Minibinder variants against a Streptomyces DksA/TraR zinc finger protein

The target was the zinc finger DksA/TraR C4-type domain-containing protein from Streptomyces.

Target sequence: MAGLAPNELDALRENLEEQRRFRIEQLREFGEPSPARAVRLREQRSAGQQEVHLRLAATARMVLADVEAALERMDRGRYGNCHRCARPIPLDRLEIVPQARYCVRCHQAREAER

Starting minibinder: MSEKEIEEAARKLLAVAKELKEEGSPFLKDVKIIAEPLKKAYEAGDLEETEAYLEYMENNALIRSAMKAYLRRTKEADVSAEEAIDEMVELAQ

Modelled complex:
Amino acid sequence: MAGLAPNELDALRENLEEQRRFRIEQLREFGEPSPARAVRLREQRSAGQQEVHLRLAATARMVLADVEAALERMDRGRYGNCHRCARPIPLDRLEIVPQARYCVRCHQAREAER
Amino acid sequence: MSEKEIEEAARKLLAVAKELKEEGSPFLKDVKIIAEPLKKAYEAGDLEETEAYLEYMENNALIRSAMKAYLRRTKEADVSAEEAIDEMVELAQ
Repeated sequence: MAGLAPNELDALRENLEEQRRFRIEQLREFGEPSPARAVRLREQRSAGQQEVHLRLAATARMVLADVEAALERMDRGRYGNCHRCARPIPLDRLEIVPQARYCVRCHQAREAER
Repeated sequence: MSEKEIEEAARKLLAVAKELKEEGSPFLKDVKIIAEPLKKAYEAGDLEETEAYLEYMENNALIRSAMKAYLRRTKEADVSAEEAIDEMVELAQ
């Protein structure tokens, strides 16, 4: 598993779990509200804030899927290697993007191809 | 938030946004969604709406994790709130 120490892997798993909890909460907060909640939200938010919330919810769904996939990779012992070049993803990168599938170089190459 | 607190929050978020961009973080998309509305609210003097946008960014769990790693490596920029917000918009381009 990419040369990660057990304590490093535990910390990264907790990071992923925290992100999962946060994104689930974003979806609860910004998802389709009850009628009573919709009235309260309109009183508390500008039209601009409502649009920002909808866009954040869409991003939250995408990120949550990646976070859950990363947790599954941990469970199966396949976490921490770049999916393109197979080399270990540096700990510095994983600390910021624990759900990452690619090292920085391969990530940038994929963005240039799009 | 006070003007001073807004400035401190903007400085921290700019520093984290630079780290997110350098690492190719997908959470830079959150910055892209928020940066322009934040700029508009700040320029209009709407401190309550400015605070709401800053709160969205600060409450992002991945930004919190990136902030821990960032604080080990770099210092906050010596910029005003306006400069920090403007730079976040430029990073989001």

All structures and effects on binding described here came from computation, not from measurement.

The replacement I33->M, in binder helix 2, made predicted affinity fall sharply against the starting design, which served as the reference until a variant bettered it. I33 had rested against target V52, R55 and L56, whereas the methionine variant could not be placed reliably. The longer side chain may have fitted poorly against this target helix.

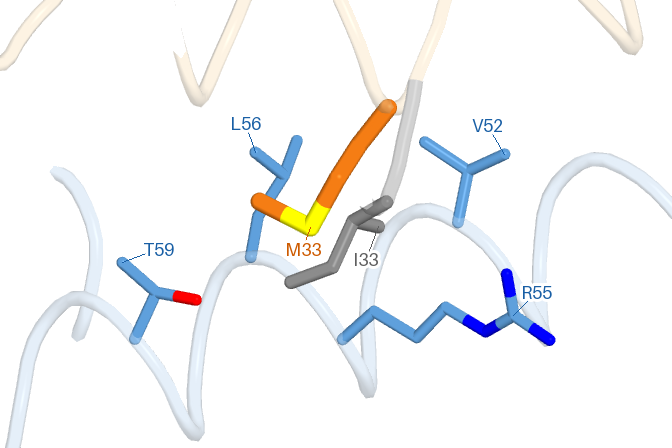
I33->M beside target V52, R55, L56 and T59, with the old side chain gray, the new one orange and target residues blue. These views use one predicted model apiece and draw its polar contacts as dashes; the text follows the consensus of the predictions, so the two can differ.

With E23->I in helix 1, the modelled interface deteriorated. The glutamate had touched target R93 and I96 and formed a backbone hydrogen bond with R93. Isoleucine kept only I96, and new contacts elsewhere, with target Q49 and F22, apparently did not make up for losing the arginine.

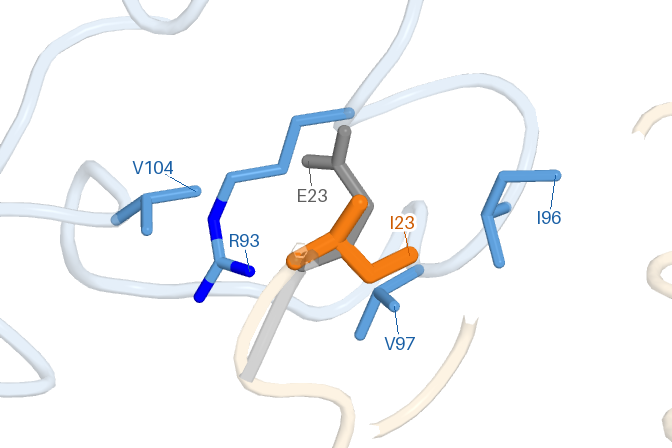
E23->I with target R93, I96, V97 and V104.

E23->M/D30->H/A66->L brought a large fall in predicted affinity. No dependable binding pose emerged. The variant removed the acid beside target R93 and the one paired with target R23, and enlarged a helix 4 residue that had grazed target I96. Any of these could have contributed.

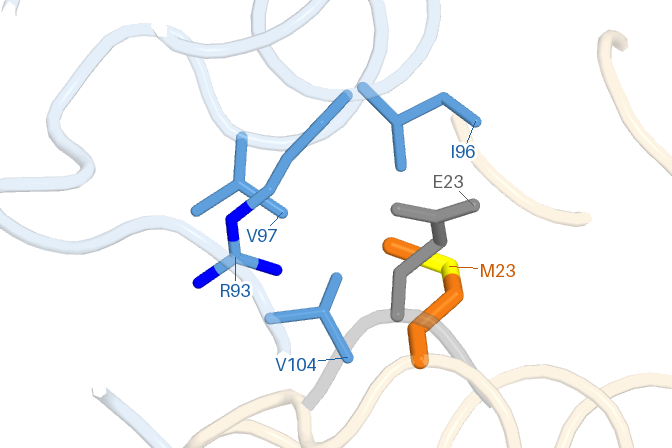
E23->M with target R93, I96, V97 and V104.

Predicted affinity fell with E23->S/D30->P/R73->I, and the binder's placement became uncertain. The same two acids were gone, and proline may have disturbed helix 2 because it lacks a backbone hydrogen bond donor. Binder R73 had held no steady contact.

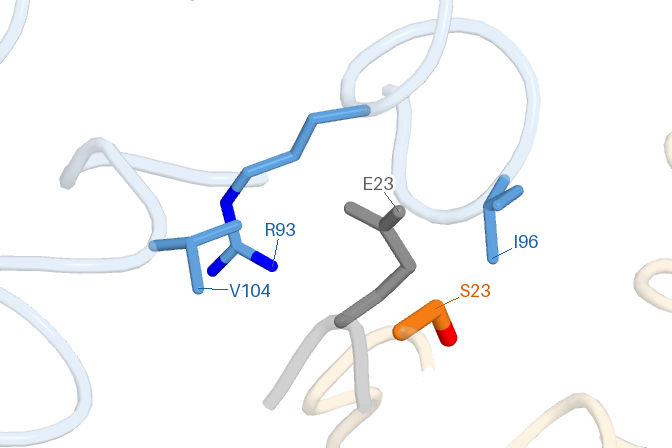
E23->S with target R93, I96 and V104.

Under Y53->G/Y56->F/R72->L, the modelled interface deteriorated severely, leaving no trustworthy pose. In helix 3, Y53 had covered target Q49 and V52, and Y56 had met target L56. In helix 4, R72 had formed a salt bridge with target E95. Losing a whole ring or a charge pair seemed costlier than losing a hydroxyl, but the effects were not separated.

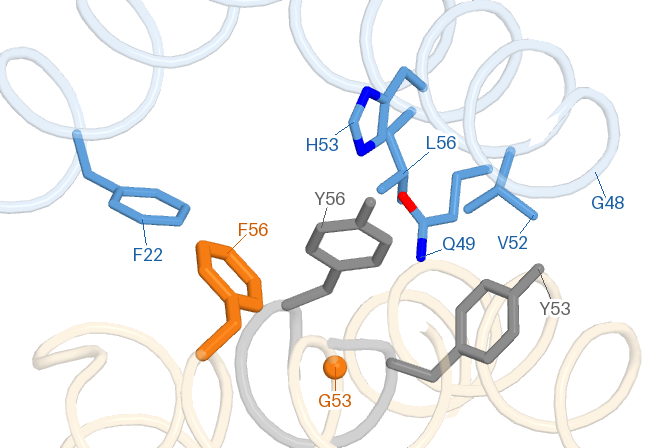
Y56->F and Y53->G laid onto the reference pose, with target F22, G48, Q49, V52, H53 and L56.

S25->M, in the loop between helices 1 and 2, lowered predicted affinity greatly. Serine had only brushed target V97, and the variant had no clear placement. The loop may have lacked room for methionine, though that faint contact did not settle the cause.

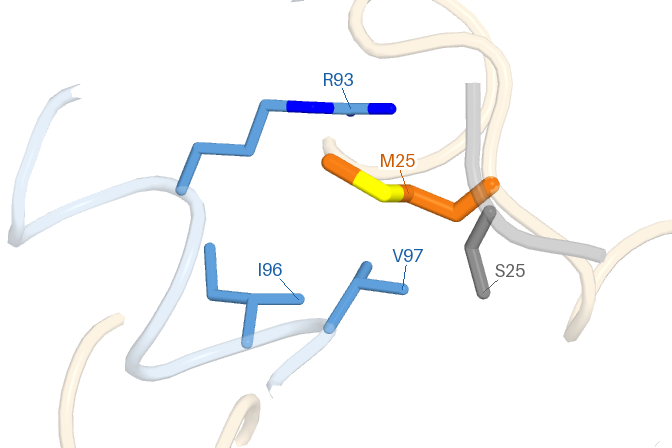
S25->M near target R93, I96 and V97.

After E49->D in helix 3, the modelled interface deteriorated. Glutamate had formed a hydrogen bond with target S46. Aspartate carries the same charge on a chain one carbon shorter, so reach may have mattered, but the pose was too uncertain to confirm this.

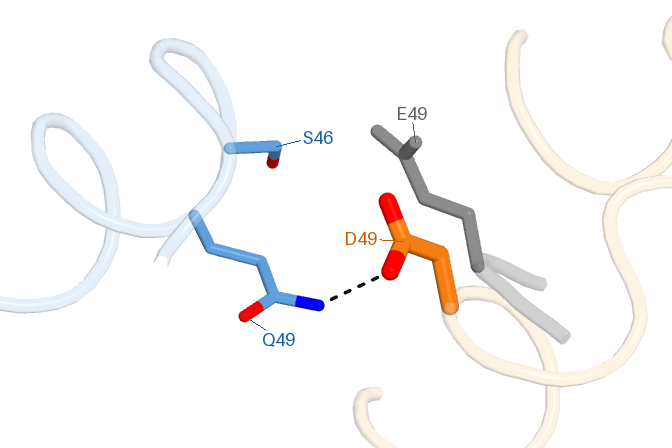
E49->D with target S46 and Q49.

A52->E/Y56->L/L62->G raised predicted affinity and became the reference. In helix 3, E52 formed a hydrogen bond with target Q49, which alanine had hardly reached, and binder L56 met target F30 as well as target L56. In helix 4, G62 gave up most of the contact with target Q19, which binder F27 now touched. No single replacement could be credited.

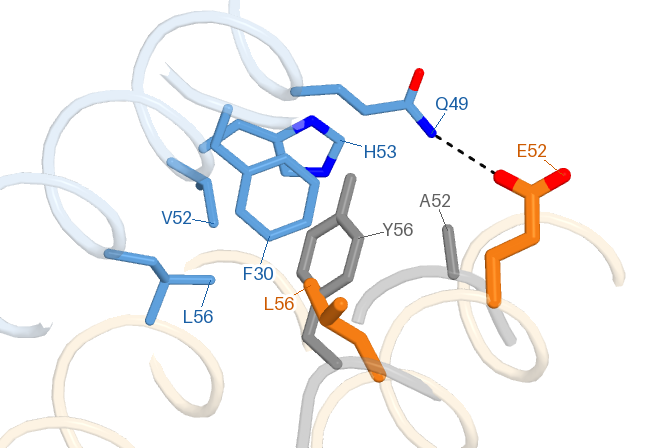
Y56->L and A52->E with target F30, Q49, V52, H53 and L56.

Y70->F in helix 4 left predicted affinity about level and was not kept. Tyrosine had touched target I96 and hydrogen-bonded to the backbone of target D92, while phenylalanine held no steady contact. Other residues may have compensated, since binder E19 now met I96 and binder R73 formed a salt bridge with D92.

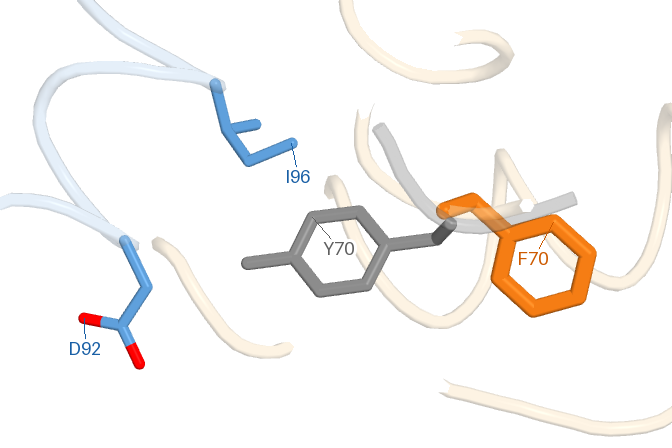
Y70->F with target D92 and I96.

The modelled interface deteriorated with I33->V. Valine still touched target V52, R55 and L56, but binder L56 lost target F30. The local contacts offered no clear explanation.

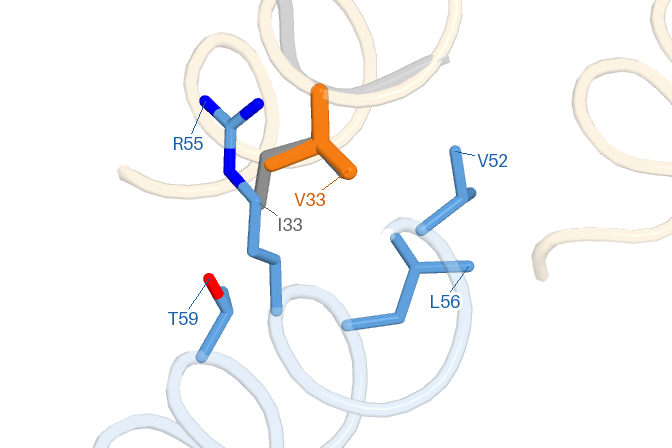
I33->V with target V52, R55, L56 and T59.

For L56->W/A66->M/Y70->M, predicted affinity fell steeply. Tryptophan added target Q26 and M66 settled against target I96, but M70 lost the tyrosine's contacts. Binder F27 also left target V63, and binder Y53 left target V52. The added bulk may have made local contacts at the expense of the wider fit.

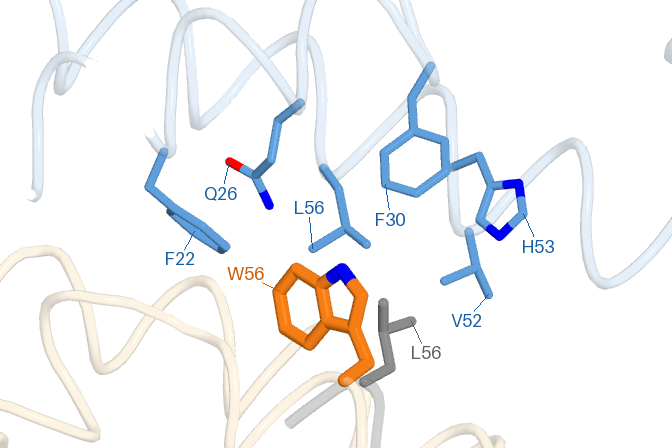
L56->W with target F22, Q26, F30, V52, H53 and L56.

With I33->S, the modelled interface improved, and this variant became the reference. Of isoleucine's three partners, serine retained only target L56, and binder L56 lost target F30. However, binder E19, P26 and K29 gained contacts with target I96, V63 and M62, respectively. A small, unbranched side chain may have let helix 2 settle in a way that isoleucine, valine and methionine did not allow.

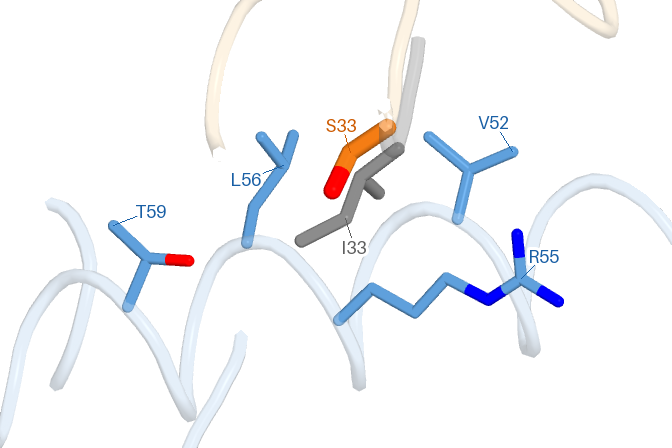
I33->S with target V52, R55, L56 and T59.

E19->D/K29->Q/N59->Y sent predicted affinity far down. D19 nearly lost target I96, Q29 exchanged contact with target M62 for a glancing one with T59, and binder S33 came away from target L56. Y59, like asparagine, only skimmed target F22. Shorter side chains at 19 and 29 were a plausible cause, though the tyrosine could also have contributed.

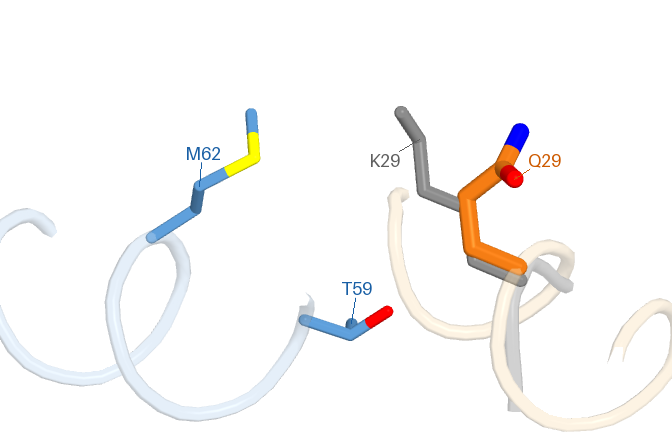
K29->Q with target T59 and M62.

N59->F, at the end of helix 3, made the modelled interface deteriorate. Both side chains scarcely reached target F22, so the ring added no real packing, and the contacts did not explain the decline.

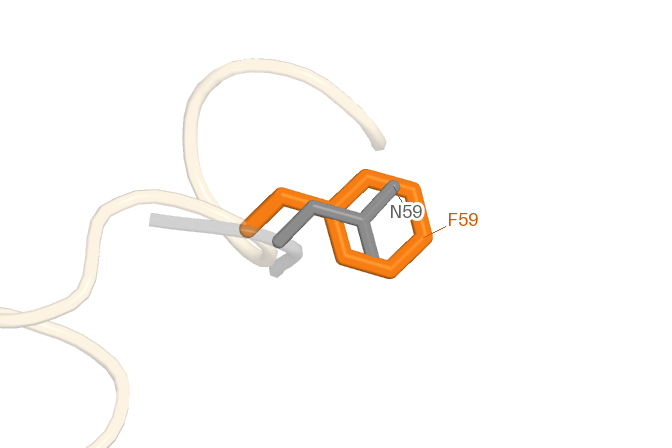
N59->F, with no target residue close enough to be drawn.

Predicted affinity fell heavily with N60->V, in the loop before helix 4. Asparagine had lain against target F22, whereas valine only grazed F22, R23, Q26 and L56. Binder E23 lost a salt bridge to target R93, and binder F27 and K29 lost target Q99 and M62, respectively. Asparagine tolerates turn conformations that valine disfavors, so an altered loop may have shifted the whole binder.

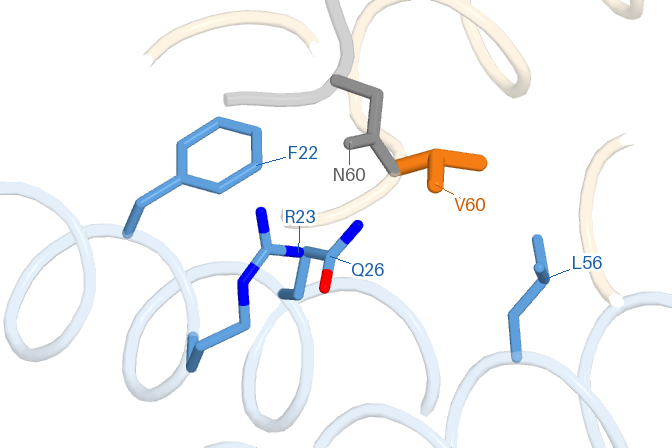
N60->V with target F22, R23, Q26 and L56.

D30->W in helix 2 caused the modelled interface to deteriorate greatly, with no reliable pose. Aspartate had formed a salt bridge with target R23, which a bulky neutral ring cannot supply. A need for that charge pair would also fit the variants containing histidine or proline here.

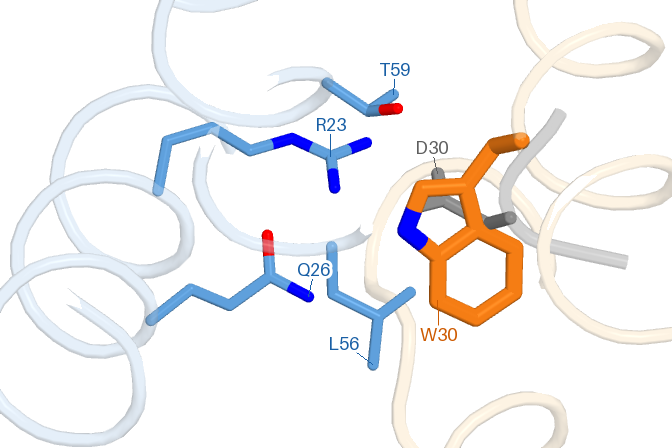
D30->W with target R23, Q26, L56 and T59.

Predicted affinity rose with Y70->V, which was carried into the reference. By this stage the tyrosine had no steady target contact, and valine only brushed target I96. A smaller residue may have helped neighboring parts of helix 4 sit against the target, but direct contacts did not account for the gain.

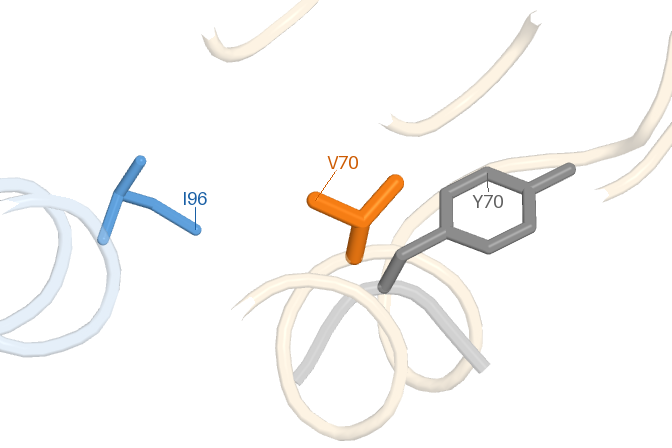
Y70->V with target I96.

K29->Y/A69->I/R73->Y left predicted affinity essentially unchanged and was not adopted. Y29 touched target T59 and M62 as lysine had. I69 lay against target E95 and I96, which alanine had hardly reached, while Y73 lost arginine's hydrogen bond to the target D92 backbone and its salt bridge with E95. Added packing and lost polar contacts may have cancelled out.

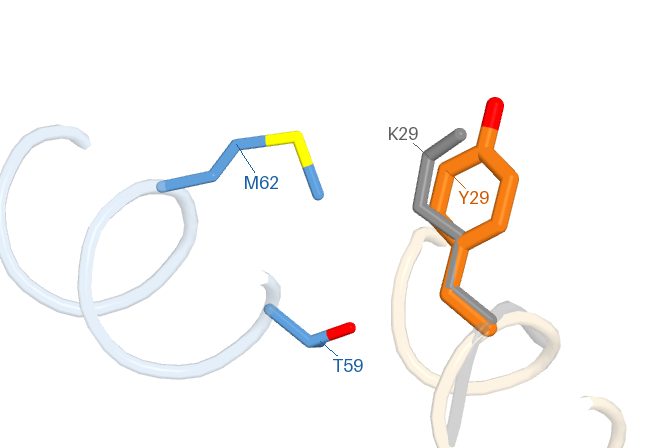
K29->Y with target T59 and M62.

The best design overall carried I33->S/A52->E/Y56->L/L62->G/Y70->V. Its predicted affinity was far above that of the start, and its interface was modelled with confidence.

Final minibinder: MSEKEIEEAARKLLAVAKELKEEGSPFLKDVKSIAEPLKKAYEAGDLEETEEYLELMENNAGIRSAMKAVLRRTKEADVSAEEAIDEMVELAQ

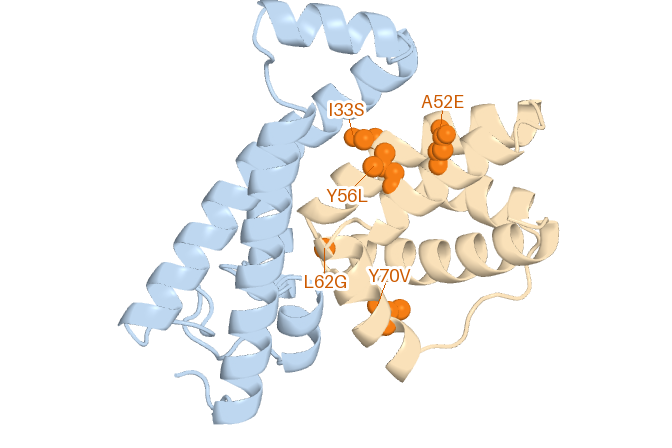
The final complex, with the target pale blue, the binder pale orange and side chains that differ from the start as orange spheres.

Overall, the predictions favored a binder that answered the target's charges. Binder E23 and D30 supplied acids for target R93 and R23, binder R64 paired with target E18, and binder R72 and R73 paired with target E95, although R73 could be given up in one combination. Packing came from binder E19 and A66 on target I96, binder P26 and F27 on target V63, binder I34 and L56 on target L56, and binder P37 and Y53 on target V52. Several of these positions were never varied alone, so their roles rested mainly on the modelled structure.

The predictions also favored serine at binder position 33, valine at 70, a side chain at 29 able to reach target T59 and M62, asparagine at 60 against target F22, and binder E52, L56 and G62 as a set. They argued against removing the acids at binder positions 23 and 30, shortening E49, and placing methionine at 25, methionine or valine at 33, an aromatic ring at 59 or valine at 60. Larger side chains that added local contacts did not by that alone raise predicted affinity.